# Redesigning a three-helix minibinder against an Hsp90-activator-like domain

The residue to notice first at this site is an aspartate. It sits next to a phenylalanine on a target strand, at the edge of a groove that is otherwise mostly greasy or small: leucines, prolines, glycines, alanines and a methionine. A binder here has to fill the groove with hydrophobic side chains and still satisfy the charged and polar groups around it.

The target is the activator of Hsp90 ATPase homologue 1/2-like C-terminal domain-containing protein from Micrococcaceae. Every structure and every effect on binding described below is computed, not measured.

Target sequence: MNALVHETITLSRRIPFPCAEVWDAYADPARRCVWGVPAGEGIEYAAEHFREGGRESYRCGPLGSLDFLVEAQYLRVVEQQLIVYAETVWTNETPLSSALVSWTLEPLGGATQVAVTSQVTSFVGAGMIEGSRSGHRIVLAQLGRFLADAAADAPDPGGMEGPGGYSER

Starting binder sequence: SEEREEIRKEFRERLEEIERQAEKIKHIFSEDEIFSMSFLLNVIRDMLENGDDSPENLELIENFLEIAERYLKRIKEKRRRR

A model of the two together, with the target as the first chain:
Amino acid sequence: MNALVHETITLSRRIPFPCAEVWDAYADPARRCVWGVPAGEGIEYAAEHFREGGRESYRCGPLGSLDFLVEAQYLRVVEQQLIVYAETVWTNETPLSSALVSWTLEPLGGATQVAVTSQVTSFVGAGMIEGSRSGHRIVLAQLGRFLADAAADAPDPGGMEGPGGYSER
Amino acid sequence: SEEREEIRKEFRERLEEIERQAEKIKHIFSEDEIFSMSFLLNVIRDMLENGDDSPENLELIENFLEIAERYLKRIKEKRRRR
């Protein structure tokens, strides 16, 4: 098989909410299910244990079929600071990719700088690498939007959401 | 193999049809749906151009074609108003 391709993907985004709020949106699986997949797709967990050593197993993808299976294990979980996990993505028992993924949250005053680094190996060529990059970029943007939408639905006498930032290495 | 080359030709024709249909209705895709469809199509194209002819790889290509075809169908149904 000559389709084995590797890459380190690095993305970051400024989210204008404190680390605690960003963290809670990730830590709660009901909230993560809203922002954690591209719009128009779905996610269904078979197992969800957000803690060091915890395992996740879920299906995701187009609504009505959820053709992709993801199995992951958390390697590090440092509250409000760091998430590291390893994952493999399958379709129909065929592995598509494996990755070591880290999320870092760094406070920036009242905001959070979120950085996602993925060391990904594709078993099906370079298209899967670009899919992984686009997927991470999409969910980072959706996380920011999710928090902004939640804030807009609640009275807030003091705040306007600041502009979001996005950078890619 | 001539038989496997004919199968790949058929798969390429299916890919091209998906691309034509997606382009025709591109205006109703959200930005995220555009990225998701592009992912599926890019994986299929790469496997057709650079993958081997093994039965396992041909089966994987067909599976991705079916996923892309179903996704396009759901986007079309979303356009239907209720």

The acid is the target's Asp67, and its neighbor is Phe68. The binder is a bundle of three helices, and helices 2 and 3 face the target. On helix 2, Phe39 packs against the target's Phe68, Met128 and Gly131, while Phe35 reaches Ile138. On helix 3, Leu60 sits over Thr94, Leu96 and Val124, and Arg70 forms a salt bridge with Asp67. Each round below starts from the parent sequence, meaning the best design so far.

## Round 1: D32N, D46L and L60V

Two of these substitutions are on helix 2. Asp32 packs on the target's Ala39, and Asp46 lies lightly against Val124, Gly125 and Ala126. The third is on helix 3, where Leu60 covers Thr94, Leu96 and Val124.

Together they are predicted to be strongly deleterious, and the parent sequence stays as it was. The model offers no trustworthy placement for this variant, so its new contacts can't be read. Two changes remove a negative charge and one shortens a buried greasy side chain. Any of them could be costly, and this round can't say which.

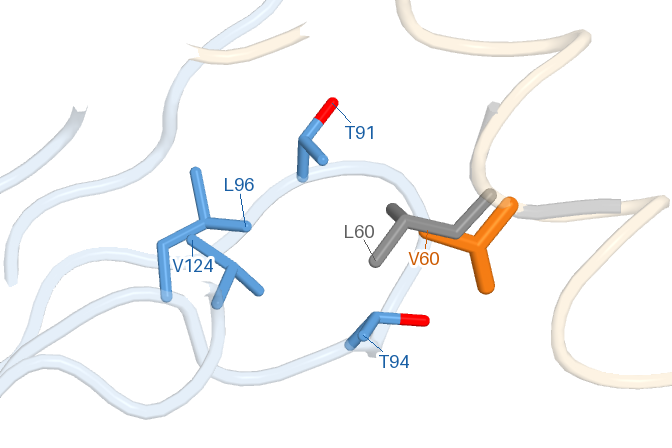
L60V laid onto the earlier design's pose, with the old side chain gray, the new one orange and the target's Thr91, Thr94, Leu96 and Val124 blue. Dashes in these pictures mark polar contacts in a single prediction; the text follows the consensus of the predictions, so the two can differ.

## Round 2: M47F, I67N and R74H

Met47, on helix 2, only grazes the target's Val124. Ile67, on helix 3, packs against Asp67 and Phe68. Arg74, further along helix 3, packs on Leu63 and hydrogen-bonds to its backbone.

Predicted affinity decreases sharply, so none of the three is kept. Again there is no reliable pose to inspect. Putting a polar asparagine where isoleucine meets Phe68 is a plausible problem, but the other two substitutions could contribute just as well.

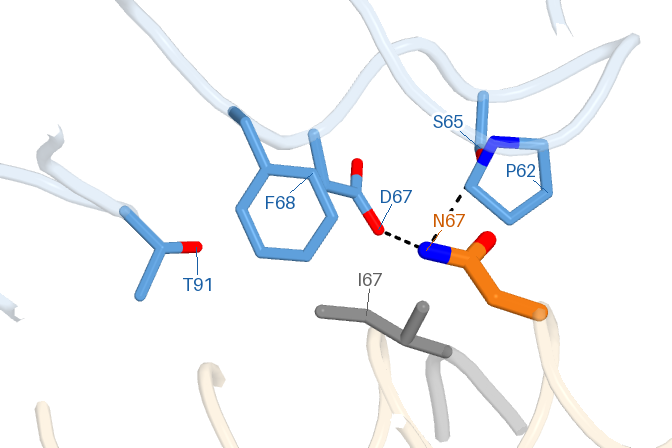
I67N, with the target's Pro62, Ser65, Asp67, Phe68 and Thr91 drawn.

## Round 3: H27R

His27 is on helix 1 and has no lasting contact with the target. The substitution swaps it for a longer side chain with a firm positive charge.

This one is predicted to be beneficial, and H27R becomes part of the parent sequence. Arg27 doesn't touch the target either. The differences are elsewhere: the binder's Asp32 now forms a salt bridge with the target's Arg145, Phe35 packs on Gly131, and Leu40 reaches Phe68, while Phe39 and Phe64 let go of Phe68. The contacts don't show how a residue this far away would cause that, so the reason stays open.

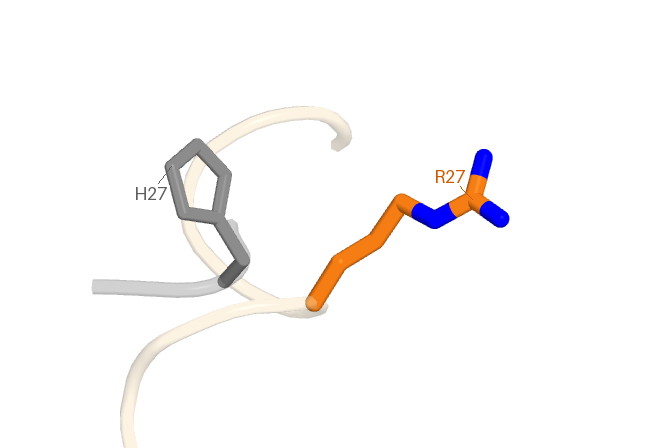
H27R on helix 1, where no target residue is close enough to be drawn.

## Round 4: E31D

Glu31 is on helix 2. In the current parent sequence it makes no steady contact with the target. Aspartate keeps the negative charge on a shorter side chain.

The substitution is predicted to be harmless, with no real change either way, and the parent sequence keeps its glutamate. Asp31 makes no steady contact either. With the charge preserved and no contact at stake, a neutral result is easy to accept.

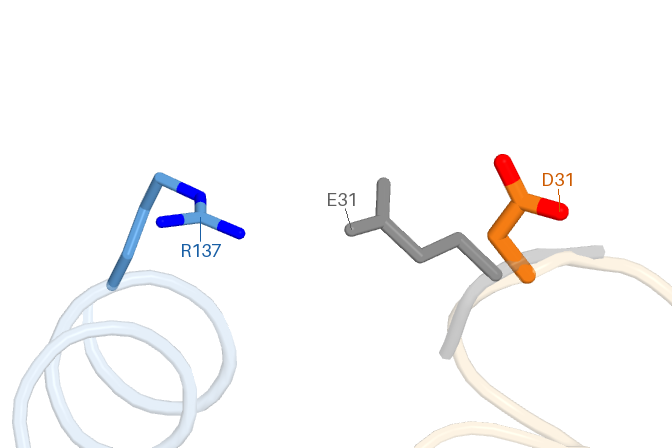
E31D, with the target's Arg137 drawn.

## Round 5: M47V, N57Q and I67Y

Met47 still only brushes Val124. Asn57, on helix 3, hydrogen-bonds to the target's Asn2. Ile67 now packs on Pro62 as well as Asp67 and Phe68.

The trio is predicted to be severely harmful, and the parent sequence is unchanged. No dependable pose comes out of the model. Tyrosine is much bulkier than isoleucine and may not fit the same space, though the loss can't be pinned on it while two other residues change too.

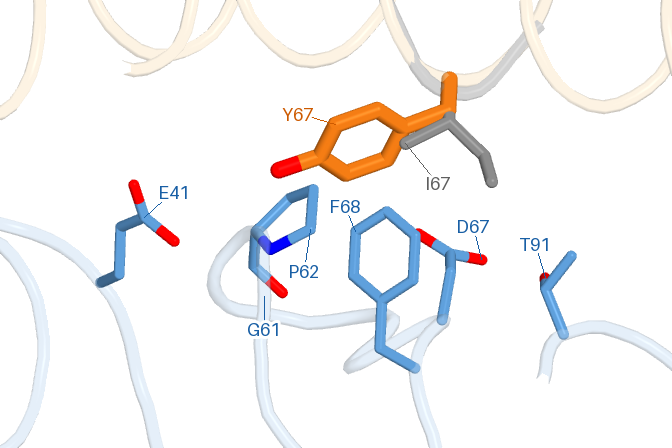
I67Y laid onto the earlier design's pose, with the target's Glu41, Gly61, Pro62, Asp67, Phe68 and Thr91 drawn.

## Round 6: D46V

Here Asp46 changes alone. It rests lightly against the target's Val124, Gly125, Ala126 and Gly127, which looks like a minor role. Valine trades its charge for a small greasy side chain.

Predicted affinity drops by a large margin, and Asp46 stays. The whole pose shifts, and Val46 keeps no steady contact. Gone too are the Asp32 salt bridge with Arg145, the packing of Phe35 on Pro38 and that of Leu40 on Phe68. The likely reason is the loss of a charged, polar group that suits this stretch of the target better than a greasy one does.

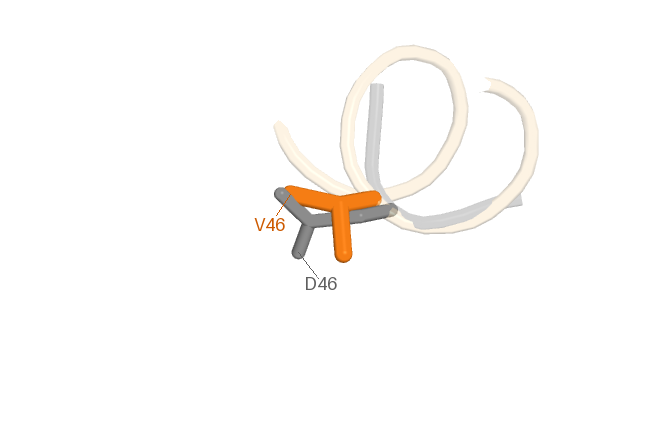
D46V, with the old binder laid onto the new pose and no target residue close enough to be drawn.

## Round 7: I67V

Ile67 packs on the target's Pro62, Asp67 and Phe68. Valine has the same character and is just one carbon smaller, which makes this a good round to guess before reading on.

The substitution is predicted to be highly deleterious, and isoleucine remains. Val67 still packs on the same three target residues. What disappears is further off: the Asp32 salt bridge with Arg145 and the contact between Leu40 and Phe68. Less greasy bulk at this spot may hold the helix less firmly, but the local contacts alone don't explain so large a drop.

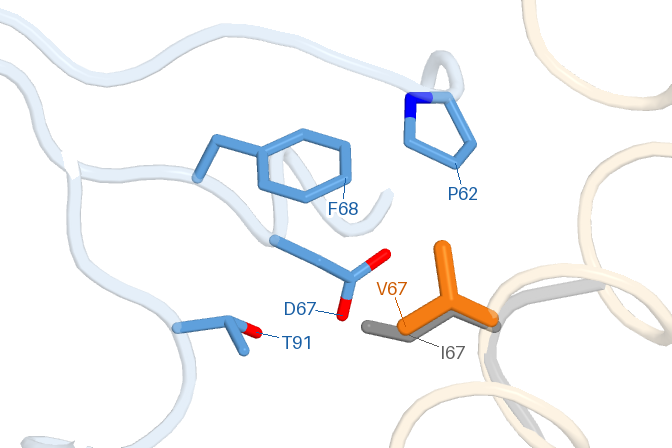
I67V, with the target's Pro62, Asp67, Phe68 and Thr91 drawn.

## Round 8: D46S

Position 46 comes up again, still lying lightly against Val124 through Gly127. Serine is small and polar but has no charge.

It is predicted to be harmful, though less so than valine was, and the parent sequence keeps Asp46. Ser46 grazes the same four target residues. Elsewhere, Asn63 loses its hydrogen bond to Thr91, and Arg70 no longer packs on Pro62. Keeping polarity while losing the charge would fit this intermediate result.

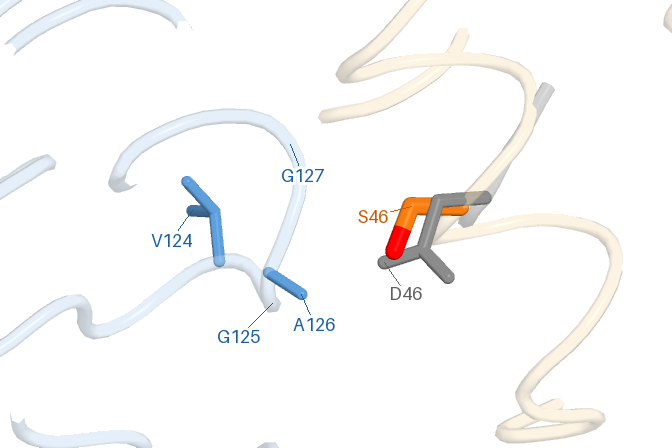
D46S, with the target's Val124, Gly125, Ala126 and Gly127 drawn.

## Round 9: D32L, E33V and I67L

Asp32 packs on the target's Ile138 and forms the salt bridge with Arg145. Its neighbor Glu33 only skims Ala39. Ile67 has its usual partners, Pro62, Asp67 and Phe68.

The combination is predicted to be neutral, and the parent sequence is retained. Leu32 and Val33 have no steady contact, and Leu67 packs on Asp67 alone. In partial exchange, Ile34 packs on Pro62, and the backbones of Phe35 and Ser36 hydrogen-bond to Glu41. Phe35 loses Gly131, Asn63 loses Thr91 and Arg70 loses Pro62. Gains and losses may offset each other. Leucine at 67 is at least tolerated in this company.

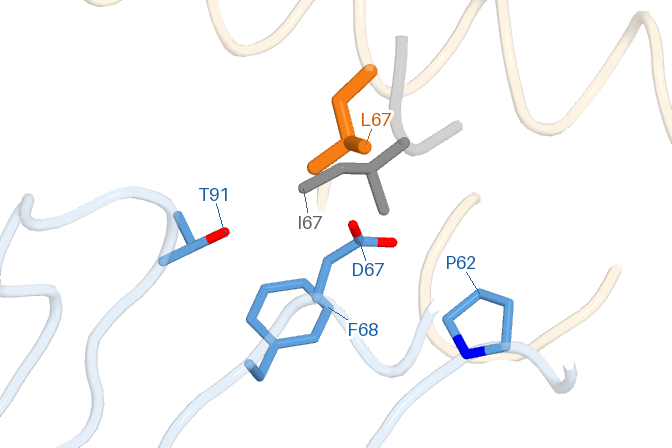
I67L, with the target's Pro62, Asp67, Phe68 and Thr91 drawn.

## Round 10: F35Y, N63H and Y71Q

Phe35 packs on the target's Pro38, Gly131, Ser134, Gly135 and Ile138. On helix 3, Asn63 hydrogen-bonds to Thr91 and Asn92, while Tyr71 hydrogen-bonds to Glu41 and packs on it along with Gly61, Pro62 and Phe68.

Predicted affinity increases, and all three substitutions enter the parent sequence. Tyr35 keeps every packing partner and adds a hydrogen bond to the backbone of Gly131. His63 keeps its bond to Thr91 and packs on Thr91 and Asn92. Gln71 retains only Pro62. The backbone of Ser36 now bonds to Glu41, and Phe64 packs on Thr91, while Ile67 gives up Pro62 and Phe68 and Arg70 gives up Pro62. A ring that also carries a polar group seems well suited to position 35, but the gain belongs to the trio as a whole.

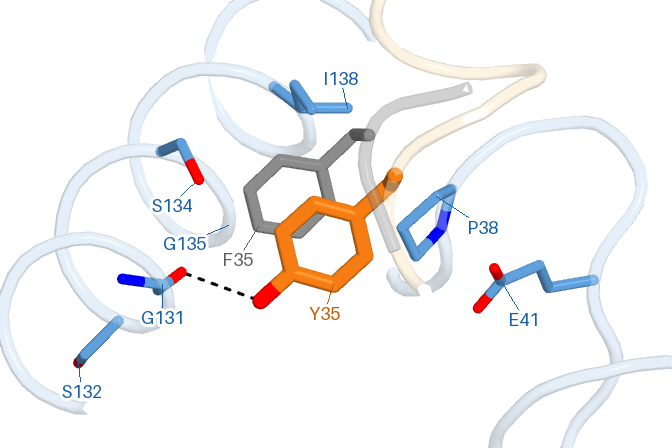
F35Y, with the target's Pro38, Glu41, Gly131, Ser132, Ser134, Gly135 and Ile138 drawn.

## Round 11: K9E, D46S and Q71F

Lys9, on helix 1, touches nothing on the target. Asp46 now has a firmer role, packing on Gly125 and hydrogen-bonding to the backbone of Ala126. Gln71 packs on Pro62.

The set is predicted to be deleterious, and the parent sequence stands. Ser46 still packs on Gly125 but bonds to the backbone of Gly127 instead, and Phe71 hardly meets Pro62. Glu31 loses a salt bridge with Arg137, Asp32 loses Ile138, and the backbone bond from Ser36 to Glu41 is gone. New packing by Met47 on Val124, Phe64 on Phe68 and Arg74 on Leu63 doesn't make up for it. Losing the charge at 46 is a reasonable suspect, since D46S alone also scored poorly in the earlier parent.

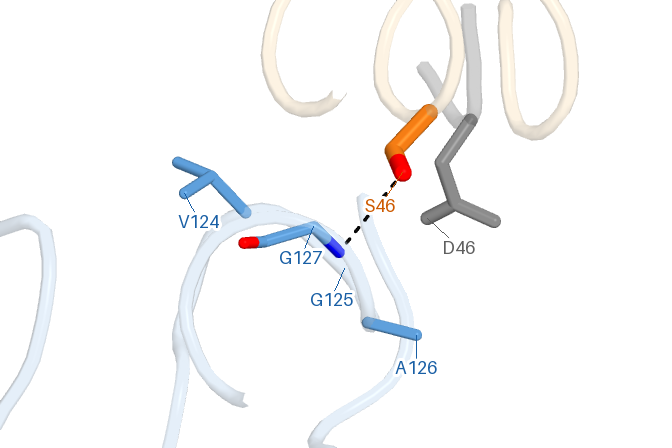
D46S, with the target's Val124, Gly125, Ala126 and Gly127 drawn.

## Round 12: Y35K

Tyr35 sits among Pro38, Gly131, Ser134, Gly135 and Ile138 and hydrogen-bonds to the backbone of Gly131. Lysine is long and flexible, with a positive charge and no ring.

This substitution is predicted to be very harmful, and tyrosine stays. Lys35 packs only on Ile138. The Glu31 salt bridge, the packing of Asp32 on Ile138 and the Ser36 backbone bond all vanish, though Leu60 gains Val124 and Phe64 gains Phe68. The probable cause is the loss of an aromatic ring from a pocket that it filled.

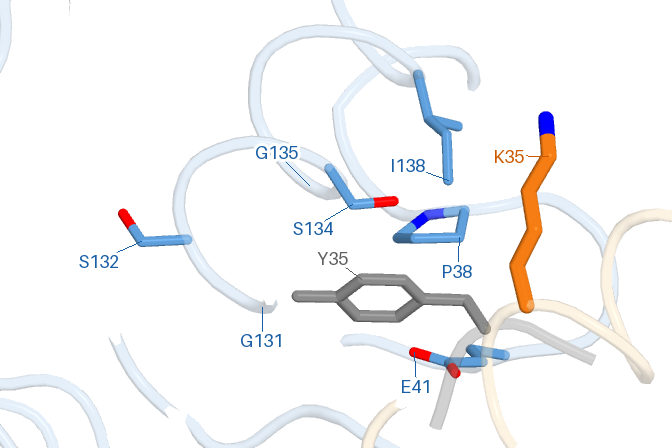
Y35K, with the target's Pro38, Glu41, Gly131, Ser132, Ser134, Gly135 and Ile138 drawn.

## Round 13: N57T

Asn57 no longer has a steady contact with the target in this parent sequence. Threonine is similar in size and also polar.

The predicted effect is negligible, so the parent sequence is left alone. Thr57 just grazes the target's Asn2. A mild swap at a spot with little contact gives little reason for change.

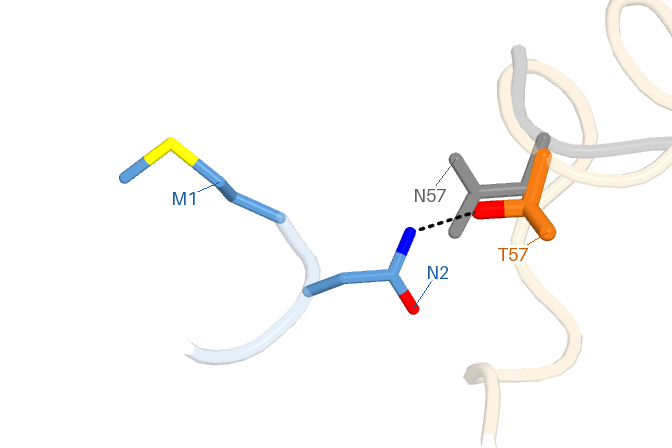
N57T, with the target's Met1 and Asn2 drawn.

## Round 14: S36T, R45L and K78E

Ser36 bonds to the target's Glu41 through both its backbone and its side chain, and packs on Pro62. Arg45 and Lys78 have no steady target contact.

Predicted affinity falls, and none of the three is adopted. Thr36 keeps a hydrogen bond to Glu41 but loses the backbone bond and Pro62. Leu45 and Glu78 remain without contact. Glu31 also loses Arg137 and Asp32 loses Ile138, while Phe64 gains Phe68. The extra bulk of threonine may disturb a snug spot, but two charge changes elsewhere leave that unproven.

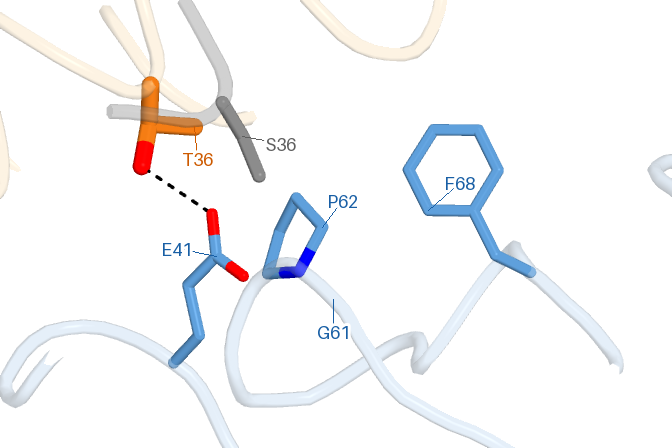
S36T, with the target's Glu41, Gly61, Pro62 and Phe68 drawn.

## Round 15: E31G, Y35F and D46S

Glu31 forms a salt bridge with the target's Arg137 and packs on Ile138. Tyr35 and Asp46 have the roles already described, each with a hydrogen bond to the target's backbone.

The group is predicted to be detrimental, and the parent sequence holds. Gly31 touches nothing steadily. Phe35 keeps Pro38, Ser134, Gly135 and Ile138 but loses Gly131 and the hydrogen bond. Ser46 bonds to the backbone of Ala126 and Gly127. Met47 gains Val124, and Asp52 bonds to the backbone of Asn2. Two charges and a hydroxyl go at once, so the blame is probably shared and can't be divided.

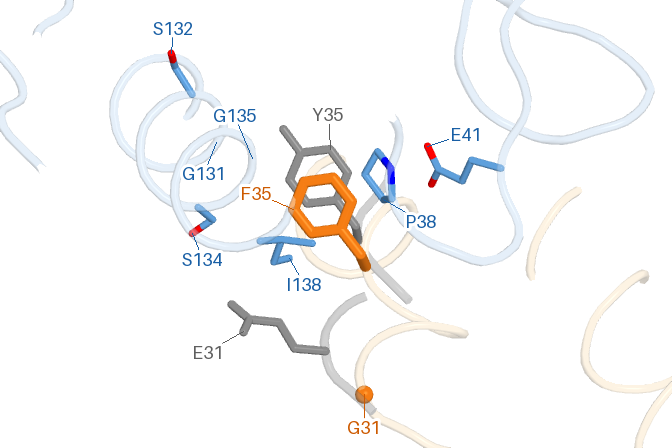
Y35F and E31G, with the target's Pro38, Glu41, Gly131, Ser132, Ser134, Gly135 and Ile138 drawn.

## The overall best design

The best design carries H27R, F35Y, N63H and Y71Q, and its predicted affinity is far above that of the starting sequence.

Final binder sequence: SEEREEIRKEFRERLEEIERQAEKIKRIFSEDEIYSMSFLLNVIRDMLENGDDSPENLELIEHFLEIAERQLKRIKEKRRRR

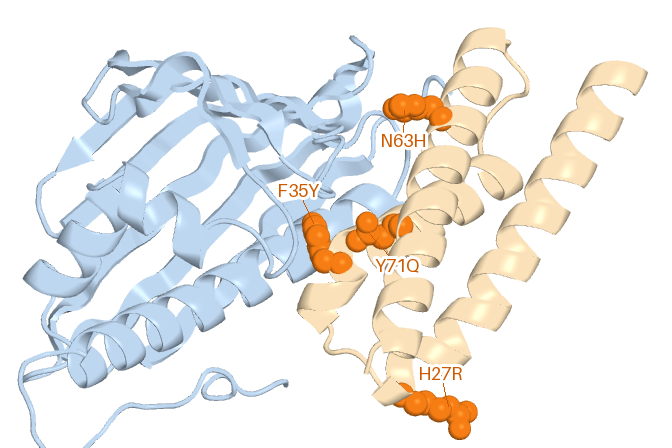
The whole final complex, with the target pale blue, the binder pale orange and the side chains that differ from the start shown as orange spheres.

## What this target wants from a binder

The predictions favor an aromatic residue at 35, among Pro38, Gly131 and Ile138. Lysine there is strongly disfavored. Tyrosine appears preferable to phenylalanine, although the two were only compared alongside other changes.

They favor an acid at 46, facing Gly125 and Ala126. Valine alone is very costly and serine alone is moderately so, and leucine appears only in a failed combination.

At 67, isoleucine is the safest choice. Valine alone is heavily penalized, leucine passes within a neutral set, and asparagine and tyrosine occur only in sets that do badly. Phe39, Leu40, Val43, Leu60 and Phe64 supply the rest of the greasy surface, facing Phe68, Leu96 and Met128. Of these only Leu60 was varied, in a losing set, so keeping them large and hydrophobic is a cautious default.

Around that core, polar partners look worthwhile: Arg70 for Asp67, Glu31 for Arg137, Ser36 for Glu41, and histidine or asparagine at 63 for Thr91. Their individual value is mostly untested. Position 71 seems more forgiving, as both tyrosine and glutamine appear in good designs. Arginine at 27 is favored for reasons the contacts don't reveal.

What to avoid, on these predictions, is greasy replacements at 46, a charged chain in place of the ring at 35, and trimming at 67, even when the swap looks conservative.